The target was the tRNA-binding domain of the phenylalanine–tRNA ligase beta subunit from Bifidobacterium longum, part of the enzyme that loads phenylalanine onto its tRNA. The site spanned loops, strands and a little helix, mixing charged side chains with aromatic ones.

Target sequence: SQVTGPIVVGYVVDATPEPQKNGKTINWCHVDCGDEWNETDEDGNKVPRGIICGAPNMKAGEKVVVTLPGAVLPGDFKIEPRKTYGHISNGMCASERELGLGDNHNGIILLRQYGFSEAEYE

The binder was a nanobody of 116 residues, with three binding loops called CDR1, CDR2 and CDR3.

Starting sequence: QVQLVESGGGLVQPRGSLRLSCAASGFTFSNYDMSWYRQAPGKEREMVSTIYPTGFTTNYSDSVKGRFTISRDNAKNTVYLHMNSLKPEDTAVYYCNADGEEDSPWGQGTQVTVSS

Numbering runs sequentially along each chain, without an antibody scheme. All structures and binding effects here were computed, and none was checked by experiment. Each step mutated the best design so far, called the parent, which was replaced only when a variant improved on it.

## Step 1: Asn31→Gln and Thr54→Met

In CDR1, Asn31 lay against the target's Arg82 and hydrogen-bonded to it through the backbone. In CDR2, Thr54 touched the target's Phe77, Met92 and Glu98, with a hydrogen bond to the last. With both lengthened, predicted binding was essentially unchanged, and the parent stayed.

Gln31 still touched Arg82 but bonded instead to the backbone of target Lys78. Met54 reached target Leu73 while giving up Met92 and the Glu98 bond. Gains and losses may have cancelled.

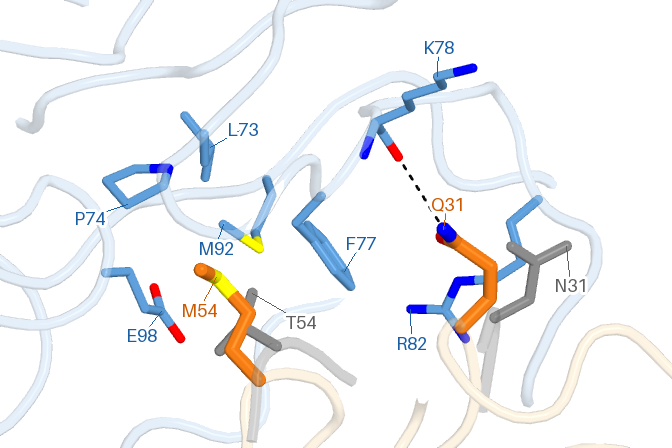
Asn31→Gln and Thr54→Met near target Leu73, Phe77, Arg82 and Glu98, with old side chains gray, new ones orange and target residues blue. Here and below, any dashes link polar atoms that lie close in one sampled model; only those that persist from model to model count as bonds in the text.

## Step 2: Gly100→Arg and Glu102→Asp

Gly100 in CDR3 shared a backbone-to-backbone hydrogen bond with target Tyr85, while Glu102 only grazed target Lys83 and Gly86. The modelled interaction got weaker.

The variant could not be placed reliably on the target. Arginine may have crowded the close backbone approach, although the two mutations were not separated.

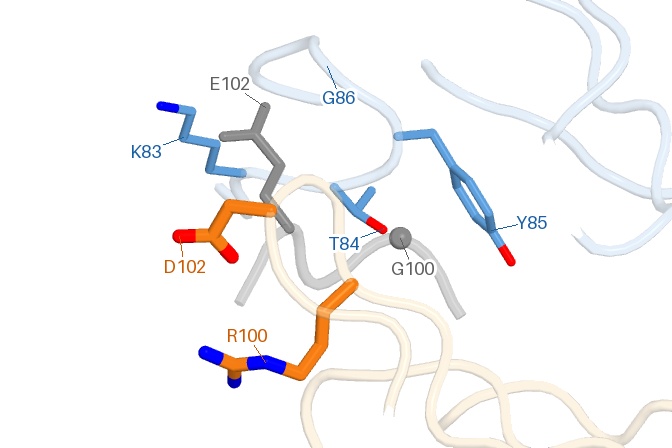
Gly100→Arg and Glu102→Asp beside target Lys83, Tyr85 and Gly86.

## Step 3: Thr57→Glu

Thr57 in CDR2 hydrogen-bonded to target Glu98. Glutamate here was expected to enhance affinity, and the variant became the parent.

Glu57 rested against target Ser95 and Glu98 and hydrogen-bonded to Ser95. Elsewhere, the binder's Asn31 gained a bond to target Glu80. Reaching the serine hydroxyl with a longer side chain apparently outweighed the cost of bringing two acids together.

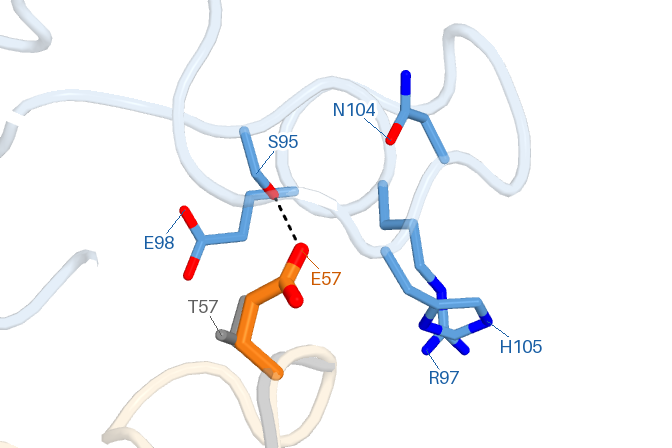
Thr57→Glu with target Ser95, Glu98 and His105.

## Step 4: Gly100→Leu

This time Gly100, the backbone partner of target Tyr85, was changed alone. Predicted binding was sharply reduced.

No dependable bound structure emerged. Glycine fits tight spaces and adopts backbone angles that other residues resist, and either property could explain why leucine was a poor substitute.

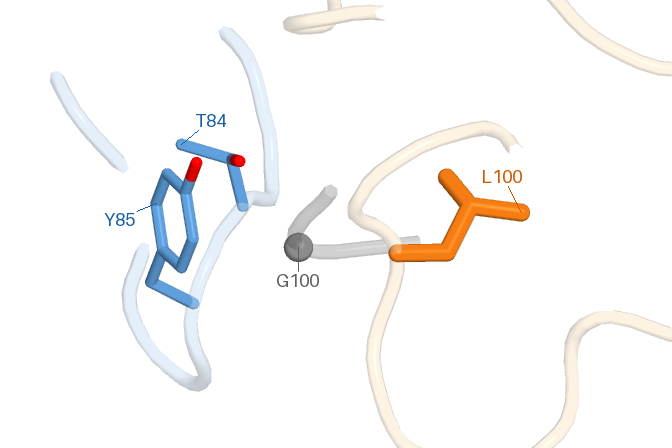
Gly100→Leu next to target Thr84 and Tyr85.

## Step 5: Asp33→Glu and Gly100→Met

Asp33 in CDR1 formed a salt bridge with target Lys24 and leaned on target Tyr85, to which both it and Gly100 hydrogen-bonded. The pair of mutations was predicted to destabilize the complex severely.

The binding geometry was left uncertain. Glutamate kept the charge but may have overshot its partners, though step 4 suggested that losing the glycine could have been enough.

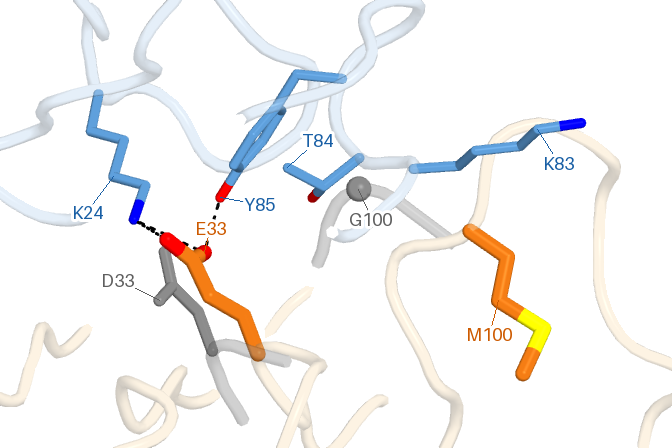
Asp33→Glu and Gly100→Met around target Lys24 and Tyr85.

## Step 6: Asp33→Gly and Thr54→Ser

Both mutations trimmed side chains: Asp33 engaged target Lys24 and Tyr85, and Thr54 sat among target Phe77, Met92 and Glu98. The modelled interaction became much weaker.

There was no trustworthy pose to inspect. Removing the aspartate's salt bridge and hydrogen bond seemed the likelier cause, since serine at least preserved threonine's hydroxyl.

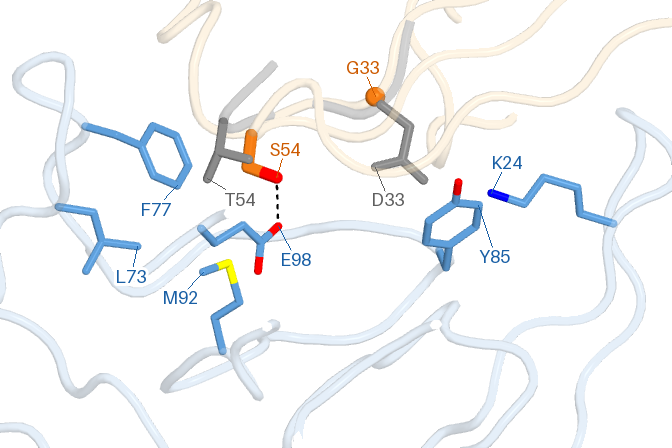
Asp33→Gly and Thr54→Ser with target Lys24, Phe77, Tyr85 and Glu98.

## Step 7: Asn31→Glu and Thr50→Phe

Asn31 now touched and hydrogen-bonded to both Glu80 and Arg82 of the target, whereas Thr50 in CDR2 just brushed target Lys24. Together, the mutations were expected to reduce affinity.

Phe50 settled against Lys24, and the binder's Tyr52 gained a bond to the backbone of target Ala55. Glu31, however, lost the asparagine's bonds and put a negative charge beside Glu80, which probably outweighed those gains.

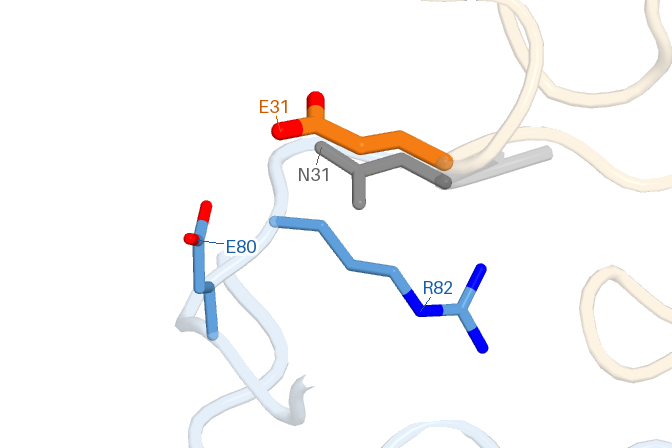
Asn31→Glu beside target Glu80 and Arg82.

## Step 8: Asn31→Leu and Thr54→Ser

Asn31, bonded to target Glu80 and Arg82, became hydrophobic, while Thr54 lost its methyl group near target Phe77 and Met92. Predicted binding was reduced.

Leu31 kept the backbone bond to Arg82, but its side chain could not bond to Glu80. Ser54 still bonded to target Glu98 but no longer touched Met92. Either loss could have been responsible.

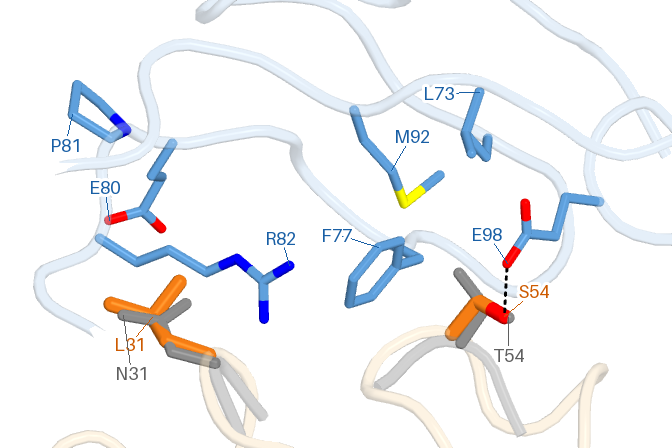
Asn31→Leu and Thr54→Ser near target Glu80, Arg82, Met92 and Glu98.

## Step 9: Pro53→Ser

Pro53 in CDR2 rested on the ring of target Phe77. Serine was predicted to destabilize the complex greatly.

The nanobody found no convincing position. A small polar residue probably sacrificed both the hydrophobic contact and the stiffness that proline gives a loop.

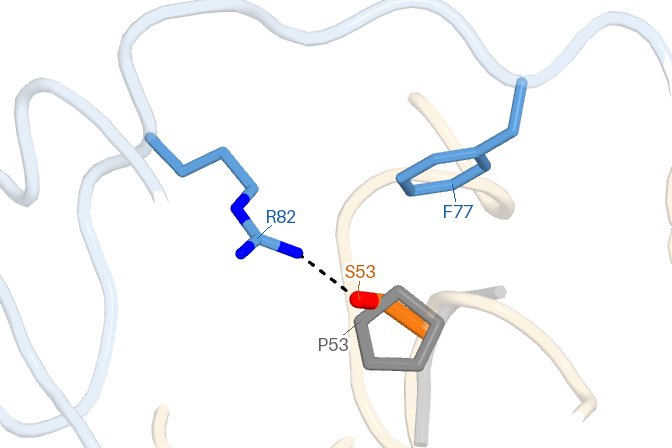
Pro53→Ser with target Phe77 and Arg82.

## Step 10: Pro53→Val

The same proline, lying on target Phe77, was next exchanged for a branched hydrophobic residue. The modelled interaction weakened, though less than with serine.

Val53 maintained the Phe77 contact, but the binder's Asn31 lost its bond to target Glu80, and Glu57 its close fit against target Ser95. This suggested that proline also helped position other parts of the interface.

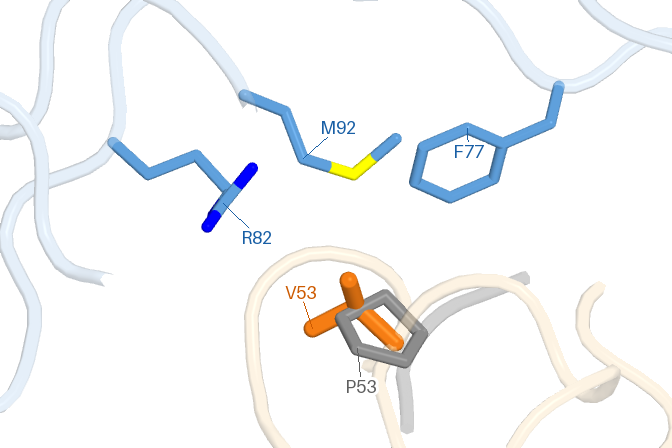
Pro53→Val with target Phe77, Arg82 and Met92.

## Step 11: Asn31→Tyr and Phe56→Leu

Asn31 bonded to target Glu80 and Arg82, and Phe56 in CDR2 lay across the target's helical Arg97 and Glu98. Predicted binding improved, and both mutations were carried forward.

Tyr31 preserved both hydrogen bonds, plausibly because tyrosine, like asparagine, can donate one to Glu80. Leu56 kept the helix contacts and made a backbone bond to Arg97 that the parent lacked. The binder's Asp99 also came to rest against target Lys24. Neither mutation was tested alone, so the credit belonged to the pair.

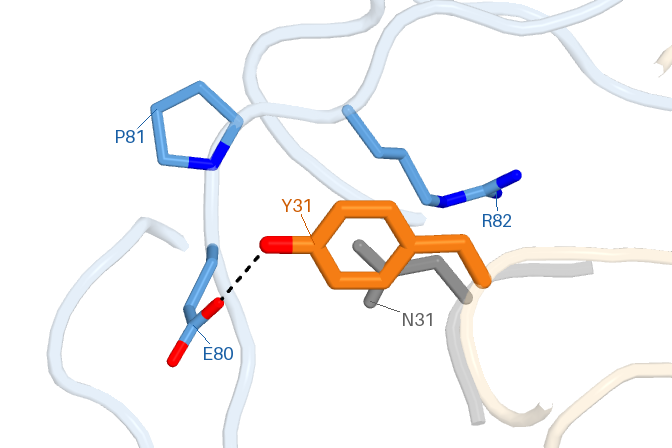
Asn31→Tyr alongside target Glu80, Pro81 and Arg82.

## Step 12: Ser104→Asp

Ser104 in CDR3 had no consistent contact with the target. Aspartate left expected affinity about the same and was not kept.

Asp104 formed a salt bridge with target Lys21, and the binder's Glu102 formed another with target Lys83, while Asp99 lost its snug contact with target Lys24. The new charge pairs may have done little more than replace interactions with water.

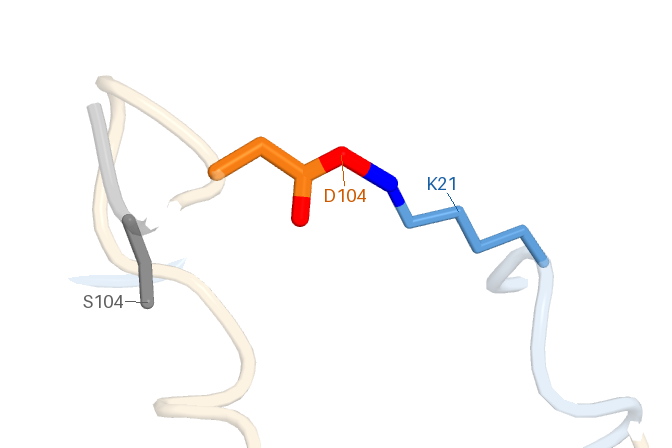
Ser104→Asp near target Lys21.

## Step 13: Pro53→Ala and Glu57→Asp

Pro53 touched target Phe77, and Glu57 hydrogen-bonded to target Ser95. Shrinking both was expected to reduce affinity substantially.

No reliable complex was obtained. Alanine may have loosened the loop, in line with the other proline replacements, and aspartate may have fallen short of Ser95.

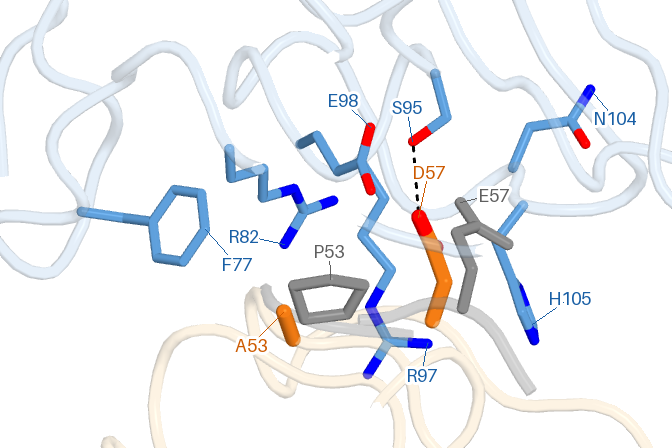
Pro53→Ala and Glu57→Asp with target Phe77, Ser95 and Glu98.

## Step 14: Leu56→Tyr

Leu56 sat against target Arg97 and Glu98, its backbone bonded to Arg97. With tyrosine, the modelled interaction got weaker.

Tyr56 touched both residues but lacked the hydrogen bond. A bulky ring might make that approach harder, although Phe56 had managed it in the starting design.

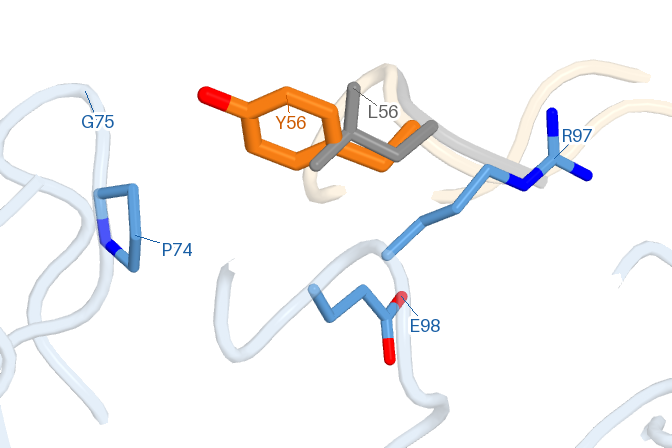
Leu56→Tyr beside target Arg97 and Glu98.

## Step 15: Ser35→Glu

Ser35 in CDR1 made only glancing contact with target Lys24. Predicted binding fell steeply with glutamate.

Glu35 gained a salt bridge to Lys24 and a hydrogen bond to target Asn22, and the binder's Asp99 bonded to target Tyr85. Meanwhile, the binder's Asp33 and Met47 lost their packing against Tyr85 and Lys24, respectively. These contacts did not explain so large a drop, though a third acid near Asp33 and Asp99 may have been costly.

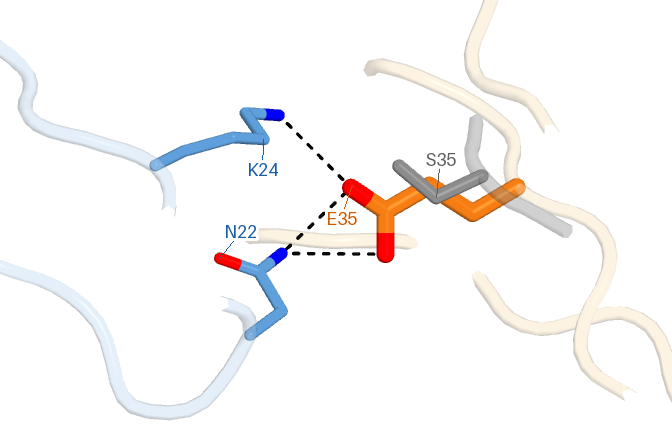
Ser35→Glu with target Asn22 and Lys24.

## Step 16: Asp33→Arg

This mutation reversed the charge of Asp33, the partner of target Lys24 and Tyr85. It was predicted to destabilize the complex strongly.

The model gave no clear binding mode. Most likely, a bulky positive group facing Lys24 turned attraction into repulsion.

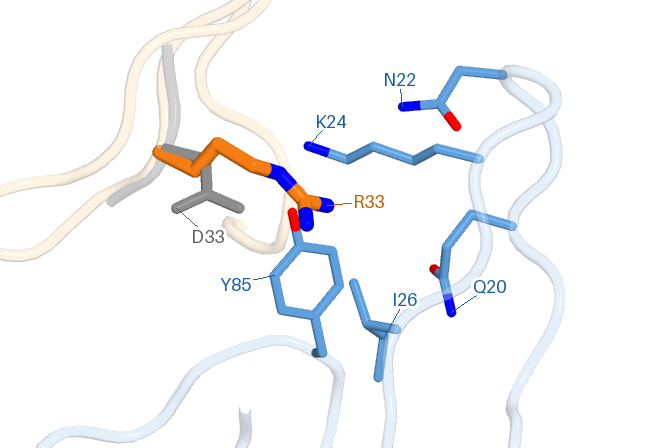
Asp33→Arg, drawn in the parent's pose, near target Asn22, Lys24 and Tyr85.

## Step 17: Asp99→Ser and Gly100→Arg

Asp99 in CDR3 formed a salt bridge with target Lys24, bonded to target Asn22 and touched target Tyr85, Gly100's backbone partner. The modelled interaction became far weaker.

The new contacts could not be assigned with confidence. The drop exceeded that in step 2, which also included Gly100→Arg, hinting that Asp99 mattered, but the parent and accompanying mutation both differed.

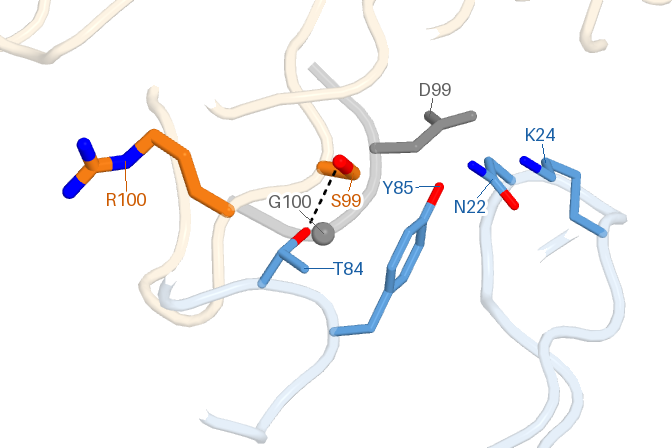
Asp99→Ser and Gly100→Arg around target Asn22, Lys24 and Tyr85.

## Step 18: Tyr32→His

Tyr32 in CDR1 leaned on target Thr84 and hydrogen-bonded to the backbone of target Lys83. Histidine was predicted to stabilize the complex and was kept.

His32 stayed against Thr84 and moved its hydrogen bond to that residue. The smaller ring probably placed a nitrogen at a comfortable bonding distance.

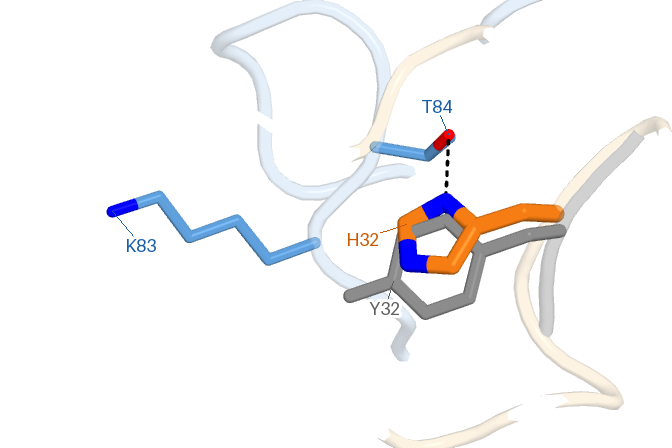
Tyr32→His next to target Lys83 and Thr84.

## The resulting design

The best design came from step 18 and carried Asn31→Tyr, Tyr32→His, Phe56→Leu and Thr57→Glu. Its predicted binding was greatly improved over the start, and its interface was modelled with confidence.

Final sequence: QVQLVESGGGLVQPRGSLRLSCAASGFTFSYHDMSWYRQAPGKEREMVSTIYPTGLETNYSDSVKGRFTISRDNAKNTVYLHMNSLKPEDTAVYYCNADGEEDSPWGQGTQVTVSS

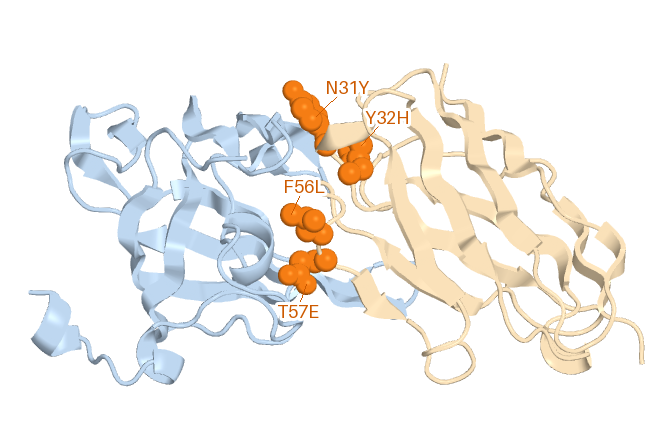
The whole final complex, with the target pale blue, the binder pale orange and side chains that differ from the start as orange spheres.

## What this target wants

The predictions favored binder aspartates at 33 and 99, gripping target Lys24 and Tyr85, with glycine at 100 for the backbone bond to Tyr85. In CDR2, they favored proline at 53 against target Phe77 and threonine at 54 for both packing and hydrogen bonding, although methionine was tolerated in one pairing. The binder's Tyr37 and Tyr52 bonded to target Asn22 and Gly54, respectively, but were never varied.

Around that core, the preferred design had a hydrogen-bond donor at 31 for target Glu80, histidine at 32 for target Thr84, leucine at 56 on the helix, and glutamate at 57, which ultimately bonded to both Ser95 and His105 of the target.

The models argued against replacing Asp33, Pro53 or Gly100, placing tyrosine at 56, or adding an acid at 35 or, less certainly, 31. Extra salt bridges alone did not improve predicted binding.